# Binder substitutions against 5-formyltetrahydrofolate cyclo-ligase

The target was 5-formyltetrahydrofolate cyclo-ligase from Bacillota.

Target sequence: MIEKRNALTYREVQNLSEEIFKNFLNSDLTMYESYMVYMPIKNETDTYLLIDYLLNTGKQVSVPYIDKKNKLVPVLIEKNTVYKKDTFGINIPEQIQIVSPDLLDVIFVPGVAFDISGNRVGYGRGYYDAFLKDLHCITCAWCYDFQIIDKIPDVSPADVRIKRFL

Starting minibinder sequence: MFEHLPKEERAVLLRKFKRVYDAVVPLVREYADMREFVKEHPEESGATPEEAAVLDETYFALKAIGRGLHRLIIAVQ

Predicted starting complex, target first:
């Protein structure tokens, strides 16, 4: 899975990400007010078209941030947000303004692989599983079609399933 | 503009907005739990479709209040 993603050219990443964005625009997910969107690294699915669209249409947008207690929290972004890179090269806002997770409507979730039942393989730290555990908002995979497989083996009962695909 | 108010006045407004925000956010969680229960167990809940719709509307209204308070908190900082 990671090999297929790493083999993508910049233009292929851009084109595939634009198709996912078109699918979002044609979905009922556009009707909500508060969204959490991951910031892509390496050859992850690009989210900048989505972020720009949501901000330009007046939506509340937050990005994931790992706090000093090693927990994922949503941090507000705006059109004029100034970013810096963290130790992993991820863009994070210079000003940290935490949004309550209970106010989120839709969370776009990254991953290495997904299955058709909504199971997900992440990057091994369990940040999203802990974050999503008690939330009732819509969770949607934002990933390439080839990242969706029939079945992920050995799923833990503690793992949180995502609700939507595009 | 709130940002042009004296520092002491901005601090008073911030405390007032945060107090209401901190009261509303737990209510959003409570309504989210009730809403999910009604959706997952409609017969056990006893809710009519119309009552379920009002619960849904109330849940999203509470979220809108929370978002508005968050924007006011940011504006006064």
């Amino acid at each position: 899975m990671i090999e297929k993603r790493n083999a993508l050219t910049y233009r292929e990443v851009q084109n595939l990400s634009e198709e996912i964005f078109k699918n979002f625009l044609n979905s009922d997910l556009t009707m909500y007010e508060s969204y959490m969107v991951y910031m892509p690294i390496k050859n992850e699915t690009d989210t900048y078209l989505l972020i720009d669209y949501l901000l330009n249409t007046g939506k509340q947008v937050s990005v994931p941030y790992i706090d000093k207690k090693n927990k994922l929290v949503p941090v507000l972004i705006e059109k004029n947000t100034v970013y810096k890179k963290d130790t992993f090269g991820i863009n994070i806002p210079e000003q940290i303004q935490i949004v309550s997770p209970d106010l989120l409507d839709v969370i776009f979730v990254p991953g290495v692989a997904f299955d058709i039942s909504g199971n997900r393989v992440g990057y091994g730290r369990g940040y999203y599983d802990a974050f999503l555990k008690d939330l009732h908002c819509i969770t949607c995979a934002w990933c390439y079609d080839f990242q969706i497989i029939d079945k992920i083996p050995d799923v833990s009962p503690a793992d949180v399933r995502i609700k939507r695909f595009l | 503009m709130f940002e042009h108010l004296p520092k002491e006045e901005r601090a008073v407004l911030l405390r007032k907005f945060k107090r209401v925000y901190d009261a509303v956010v737990p209510l959003v969680r409570e309504y989210a739990d009730m809403r999910e229960f009604v959706k997952e167990h409609p017969e056990e809940s006893g809710a009519t479709p119309e009552e379920a719709a009002v619960l849904d509307e109330t849940y999203f209204a509470l979220k809108a209040i929370g978002r508005g308070l968050h924007r006011l908190i940011i504006a006064v900082q």

All structures and outcomes described here were predicted computationally, and none has been tested experimentally.

## Helix 1 and the target's Asp102

With methionine in place of the binder's Val28, leucine in place of Gly66 and serine in place of Ile74, the predicted result was a large loss of binding. Val28 had rested against target Asp102, Gly66 had grazed target Leu103, and Ile74 had lain against target Gln97. The variant could not be placed reliably, leaving the cause unresolved and the starting design as the running best.

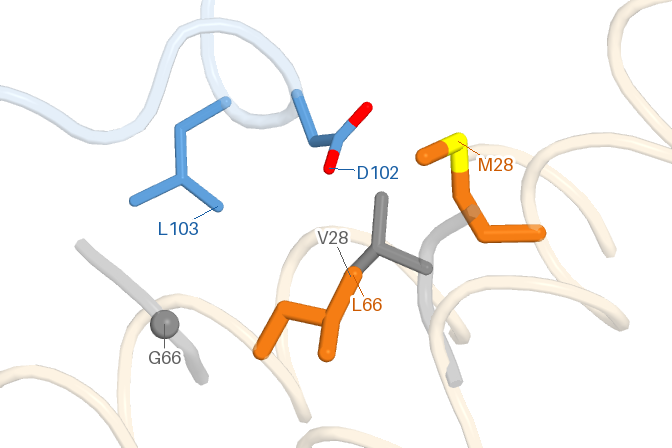
Methionine 28 and leucine 66 near target Asp102 and Leu103, with old side chains gray, new ones orange and target residues blue. Throughout, dashed lines are the polar contacts of just the one model drawn; the discussion ignores those that don't recur across predictions.

With only tyrosine in place of Val28, the modelled grip was far looser than that of the running best. No dependable binding arrangement emerged, which suggested that an aromatic ring was too bulky for the space beside target Asp102.

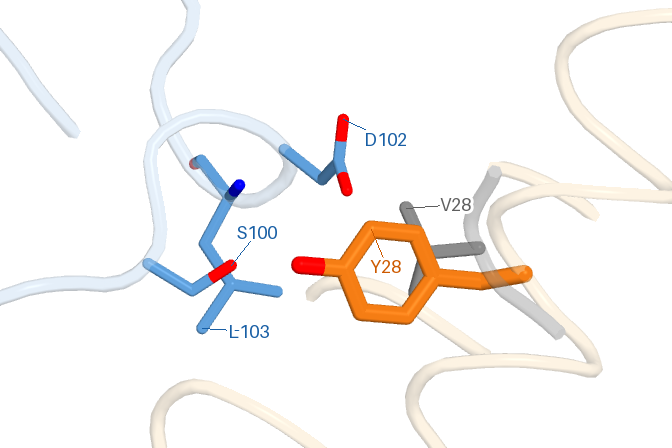
Tyrosine 28, overlaid on the earlier pose, with target Ser100, Asp102 and Leu103.

Tryptophan in place of Arg29, aspartate in place of Glu36 and leucine in place of Phe60 together sharply reduced predicted affinity. Tryptophan touched target Asp102 and His136 but could not reproduce arginine's salt bridge to Asp102, while leucine gave up phenylalanine's contact with target Tyr32. Asp36 kept the hydrogen bond to His136, although the binder's Asp33 lost its own. The missing salt bridge and aromatic contact may both have mattered.

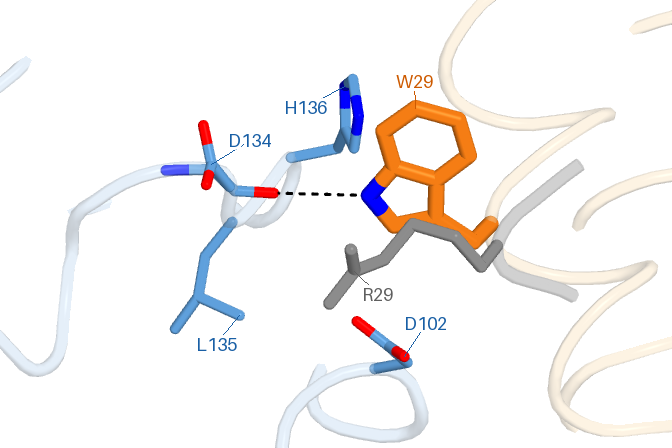
Tryptophan 29 with target Asp102, Asp134, Leu135 and His136.

## The flanks at His136 and Gln97

Lysine in place of Glu36, leucine in place of Phe60 and methionine in place of Ile74 amounted to a large expected loss in affinity. Lysine no longer hydrogen-bonded to target His136, and Leu60 again missed target Tyr32. Methionine added target Leu76 to the Gln97 contact, but the binder's His70 slipped off target Val99. Both Leu60 variants thus fared very poorly, hinting that Tyr32 needed a ring to lean on.

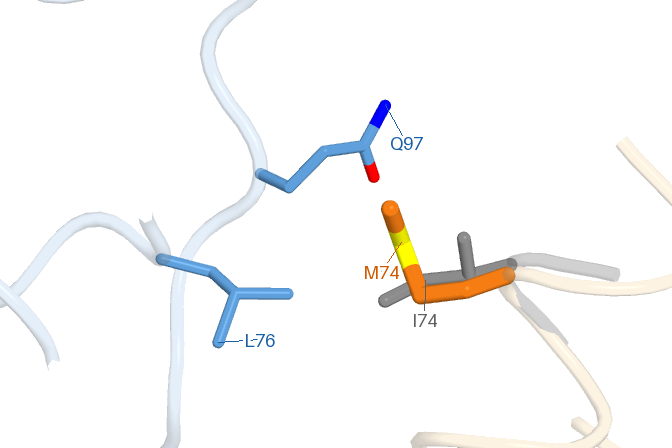
Methionine 74 with target Leu76 and Gln97.

In the model, methionine in place of Tyr21, glutamine in place of Arg29 and alanine in place of Glu36 appeared to compromise binding. Methionine still met target Leu103, but glutamine offered target Asp102 a neutral hydrogen bond instead of a salt bridge, and alanine scarcely reached target His136. Weaker polar pairing was a plausible cause, though the binder's His70 also left target Val99.

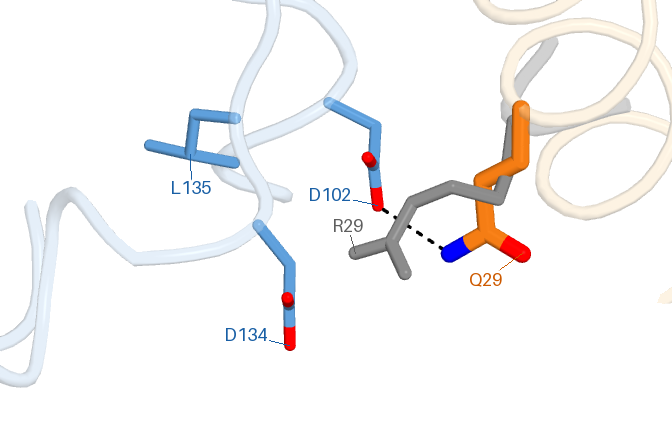
Glutamine 29 with target Asp102, Asp134 and Leu135.

Phenylalanine in place of Tyr21, lysine in place of Glu36 and serine in place of Ile74 gave a predicted loss of binding. The ring stayed on target Leu103, and serine exchanged nonpolar contact with target Gln97 for a hydrogen bond. Lysine, a poor partner for a histidine donating a hydrogen bond, made only glancing contact with target His136. The binder's His70 again lost target Val99.

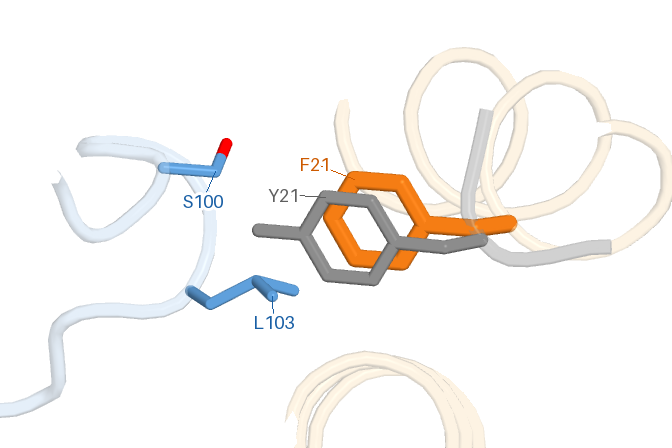
Phenylalanine 21 with target Ser100 and Leu103.

The variant with phenylalanine in place of Val25, aspartate in place of Ala32 and glutamine in place of Glu36 had a looser computed grip. Phenylalanine spread from target Ser100 onto Asp102 and Leu103. Asp32 gained a hydrogen bond to target His136, but the binder's positions 33 and 36 lost theirs, which may have outweighed the added contact. The starting design remained the running best.

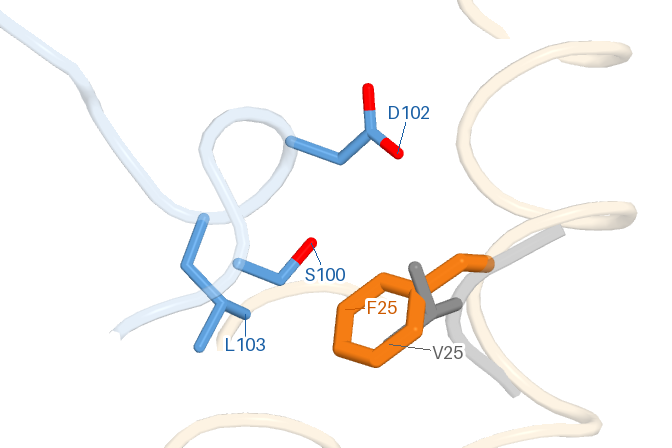
Phenylalanine 25 with target Ser100, Asp102 and Leu103.

## Helix 2 along Gln97 to Asp105

Phenylalanine in place of His70 enhanced predicted affinity. Histidine had hydrogen-bonded to the backbone of target Ile98 and touched Val99, whereas phenylalanine settled against target Leu76, Gln97, Ile98 and Val99. Covering this largely hydrophobic patch apparently outweighed losing both that bond and the one from the binder's Glu36 to target His136. This variant became the running best.

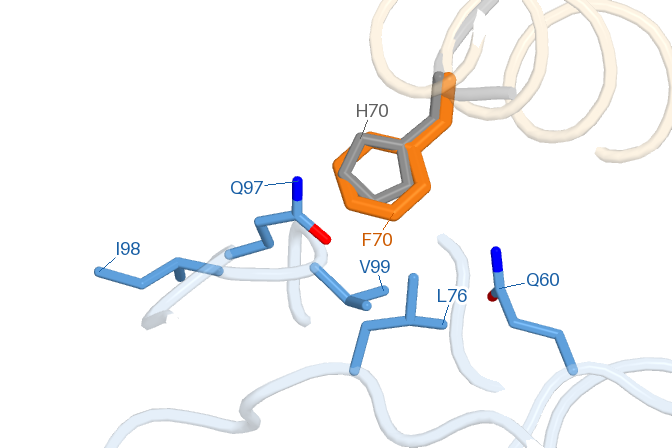
Phenylalanine 70 with target Gln60, Leu76, Gln97, Ile98 and Val99.

Leucine in place of Ala32, arginine in place of Lys63 and alanine in place of Gly66 probably cost a great deal of affinity, as modelled. Lys63 had lain along target Leu103, hydrogen-bonded to the Leu104 backbone and formed a salt bridge with Asp105. Arginine kept the charge, but all three replacements were larger, so crowding there or near target His136 was possible. No trustworthy pose was available to settle this.

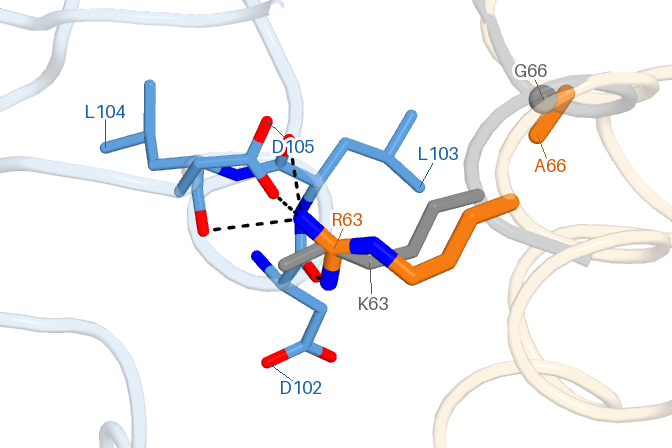
Arginine 63 and alanine 66 with target Asp102, Leu103, Leu104 and Asp105.

Glutamine in place of Val25, leucine in place of Asp33 and tyrosine in place of Lys63 appeared to compromise predicted binding severely. The binder's position again became uncertain. Leucine could not replace the hydrogen bond to target His136, tyrosine lacked the charge to pair with target Asp105, and glutamine put a polar group beside target Ser100. Their separate effects were unknown, and the Phe70 design remained the running best.

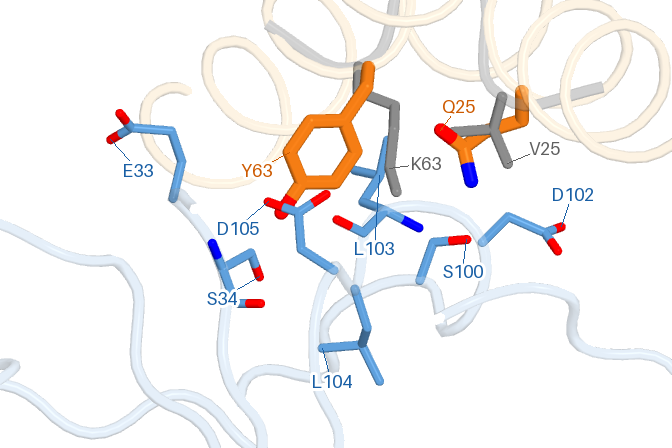
Tyrosine 63 and glutamine 25, overlaid on the earlier pose, with target Glu33, Ser34, Ser100, Asp102, Leu103, Leu104 and Asp105.

## Helix 1 and its surroundings

With lysine in place of Arg29, glycine in place of Ala32 and glutamate in place of His41, the predicted result was essentially unchanged binding. Lysine stayed against target Asp102 but lost the salt bridge and a contact with target Asp134, so that bridge seemed dispensable here. Glycine only brushed target His136, and loop position 41 stayed clear of the target. The variant was not retained.

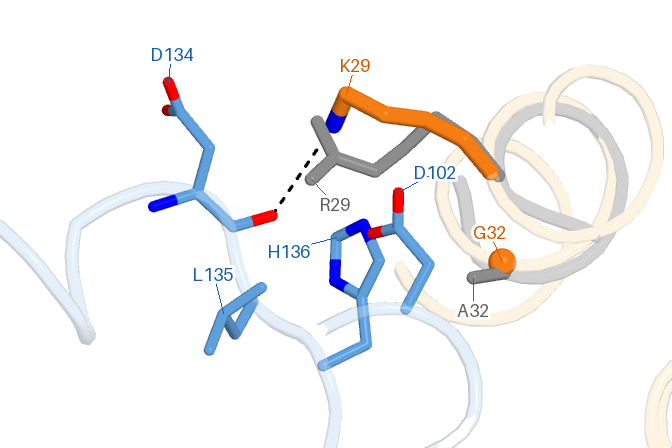
Lysine 29 and glycine 32 with target Asp102, Asp134, Leu135 and His136.

With glutamate in place of Lys16, the modelled grip was about as tight as before. Neither side chain held a contact with the target, consistent with the charge reversal mattering little. Lys16 was kept.

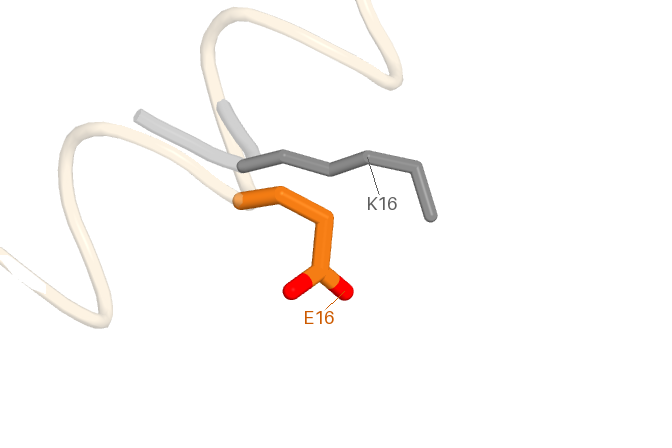
Glutamate 16, with no target residue close enough to draw.

Isoleucine in place of Leu55 was neutral with respect to predicted affinity. Neither isomer engaged the target from this helix 2 position, although the binder's Glu36 regained its hydrogen bond to target His136. The running best was unchanged.

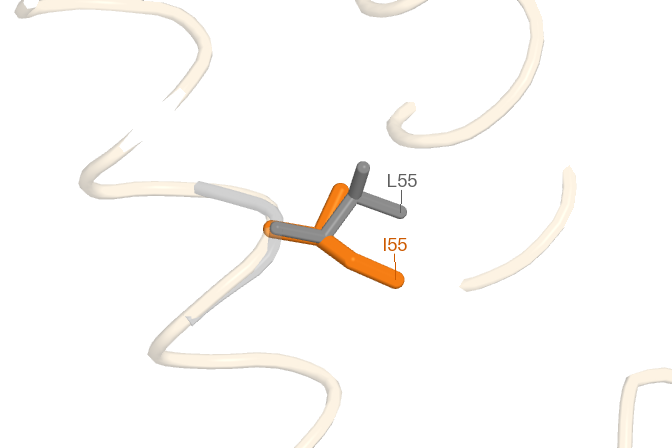
Isoleucine 55, with no target residue close enough to draw.

Leucine in place of Val25, glutamate in place of Pro26 and tyrosine in place of Phe37 produced a likely gain in computed affinity. Leucine kept the contact with target Ser100 and reached Leu103, and the binder's Glu36 recovered its bond to target His136. Positions 26 and 37 made no lasting target contact, though removing proline may have steadied the helix. No substitution could be credited alone, and all were carried into the new running best.

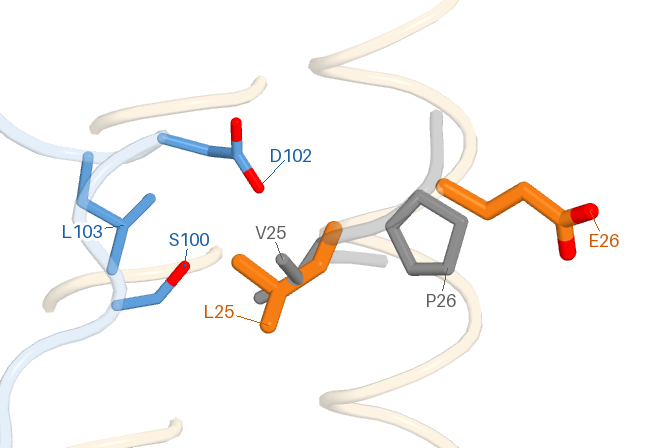
Leucine 25 and glutamate 26 with target Ser100, Asp102 and Leu103.

Isoleucine in place of Val28, aspartate in place of Glu36 and isoleucine in place of Leu55 appeared to boost predicted binding. Ile28 still rested on target Asp102, Asp36 still hydrogen-bonded to target His136, and Ile55 stayed off the target, so the contacts did not explain the gain. Because Ile55 had been neutral alone, a closer fit at 28 or 36 was plausible. All three were retained.

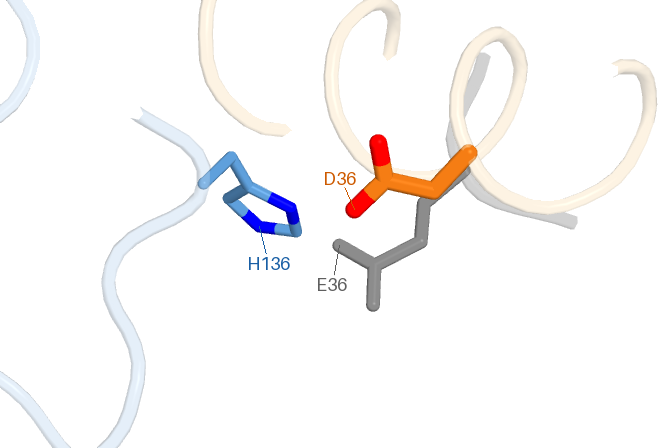
Aspartate 36 with target His136.

## The interface as a whole

This last variant was the overall best, with a confidently modelled interface and far stronger predicted binding than the starting design.

Final sequence: MFEHLPKEERAVLLRKFKRVYDAVLELIREYADMRDYVKEHPEESGATPEEAAVIDETYFALKAIGRGLFRLIIAVQ

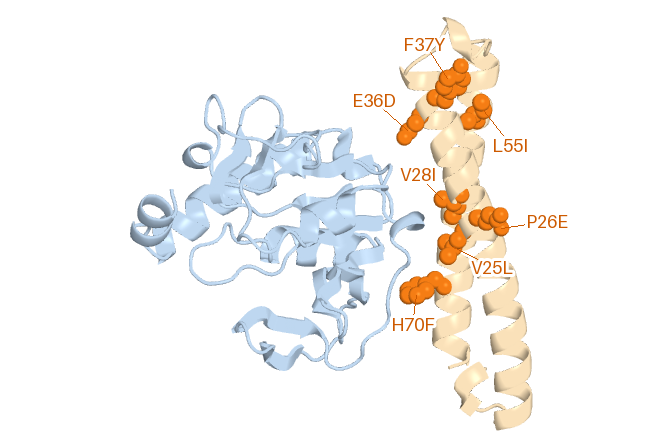
The final complex, with the target pale blue, the binder pale orange and side chains that differ from the start as orange spheres.

On helix 2, the predictions favored phenylalanine at 70 against target Leu76, Ile98 and Val99, the only gain traced to a single substitution. The best design also kept Phe60 on target Tyr32, Lys63 at target Leu103, Leu104 and Asp105, Arg67 against target Glu33 and Gln60, and Ile74 on target Gln97.

On helix 1, they favored medium-sized aliphatic residues at 25 and 28, beside Tyr21, to cover target Ser100, Asp102 and Leu103. Position 29 suited a positive side chain facing Asp102, while target His136 was best served by a small residue at 32 and carboxylates at 33 and 36.

The predictions argued most directly against tyrosine at 28. With less certainty, because these were tried only in combinations, they also disfavored leucine at 60, enlarging Gly66, replacing Lys63 and removing the acidic groups that faced the target's His136.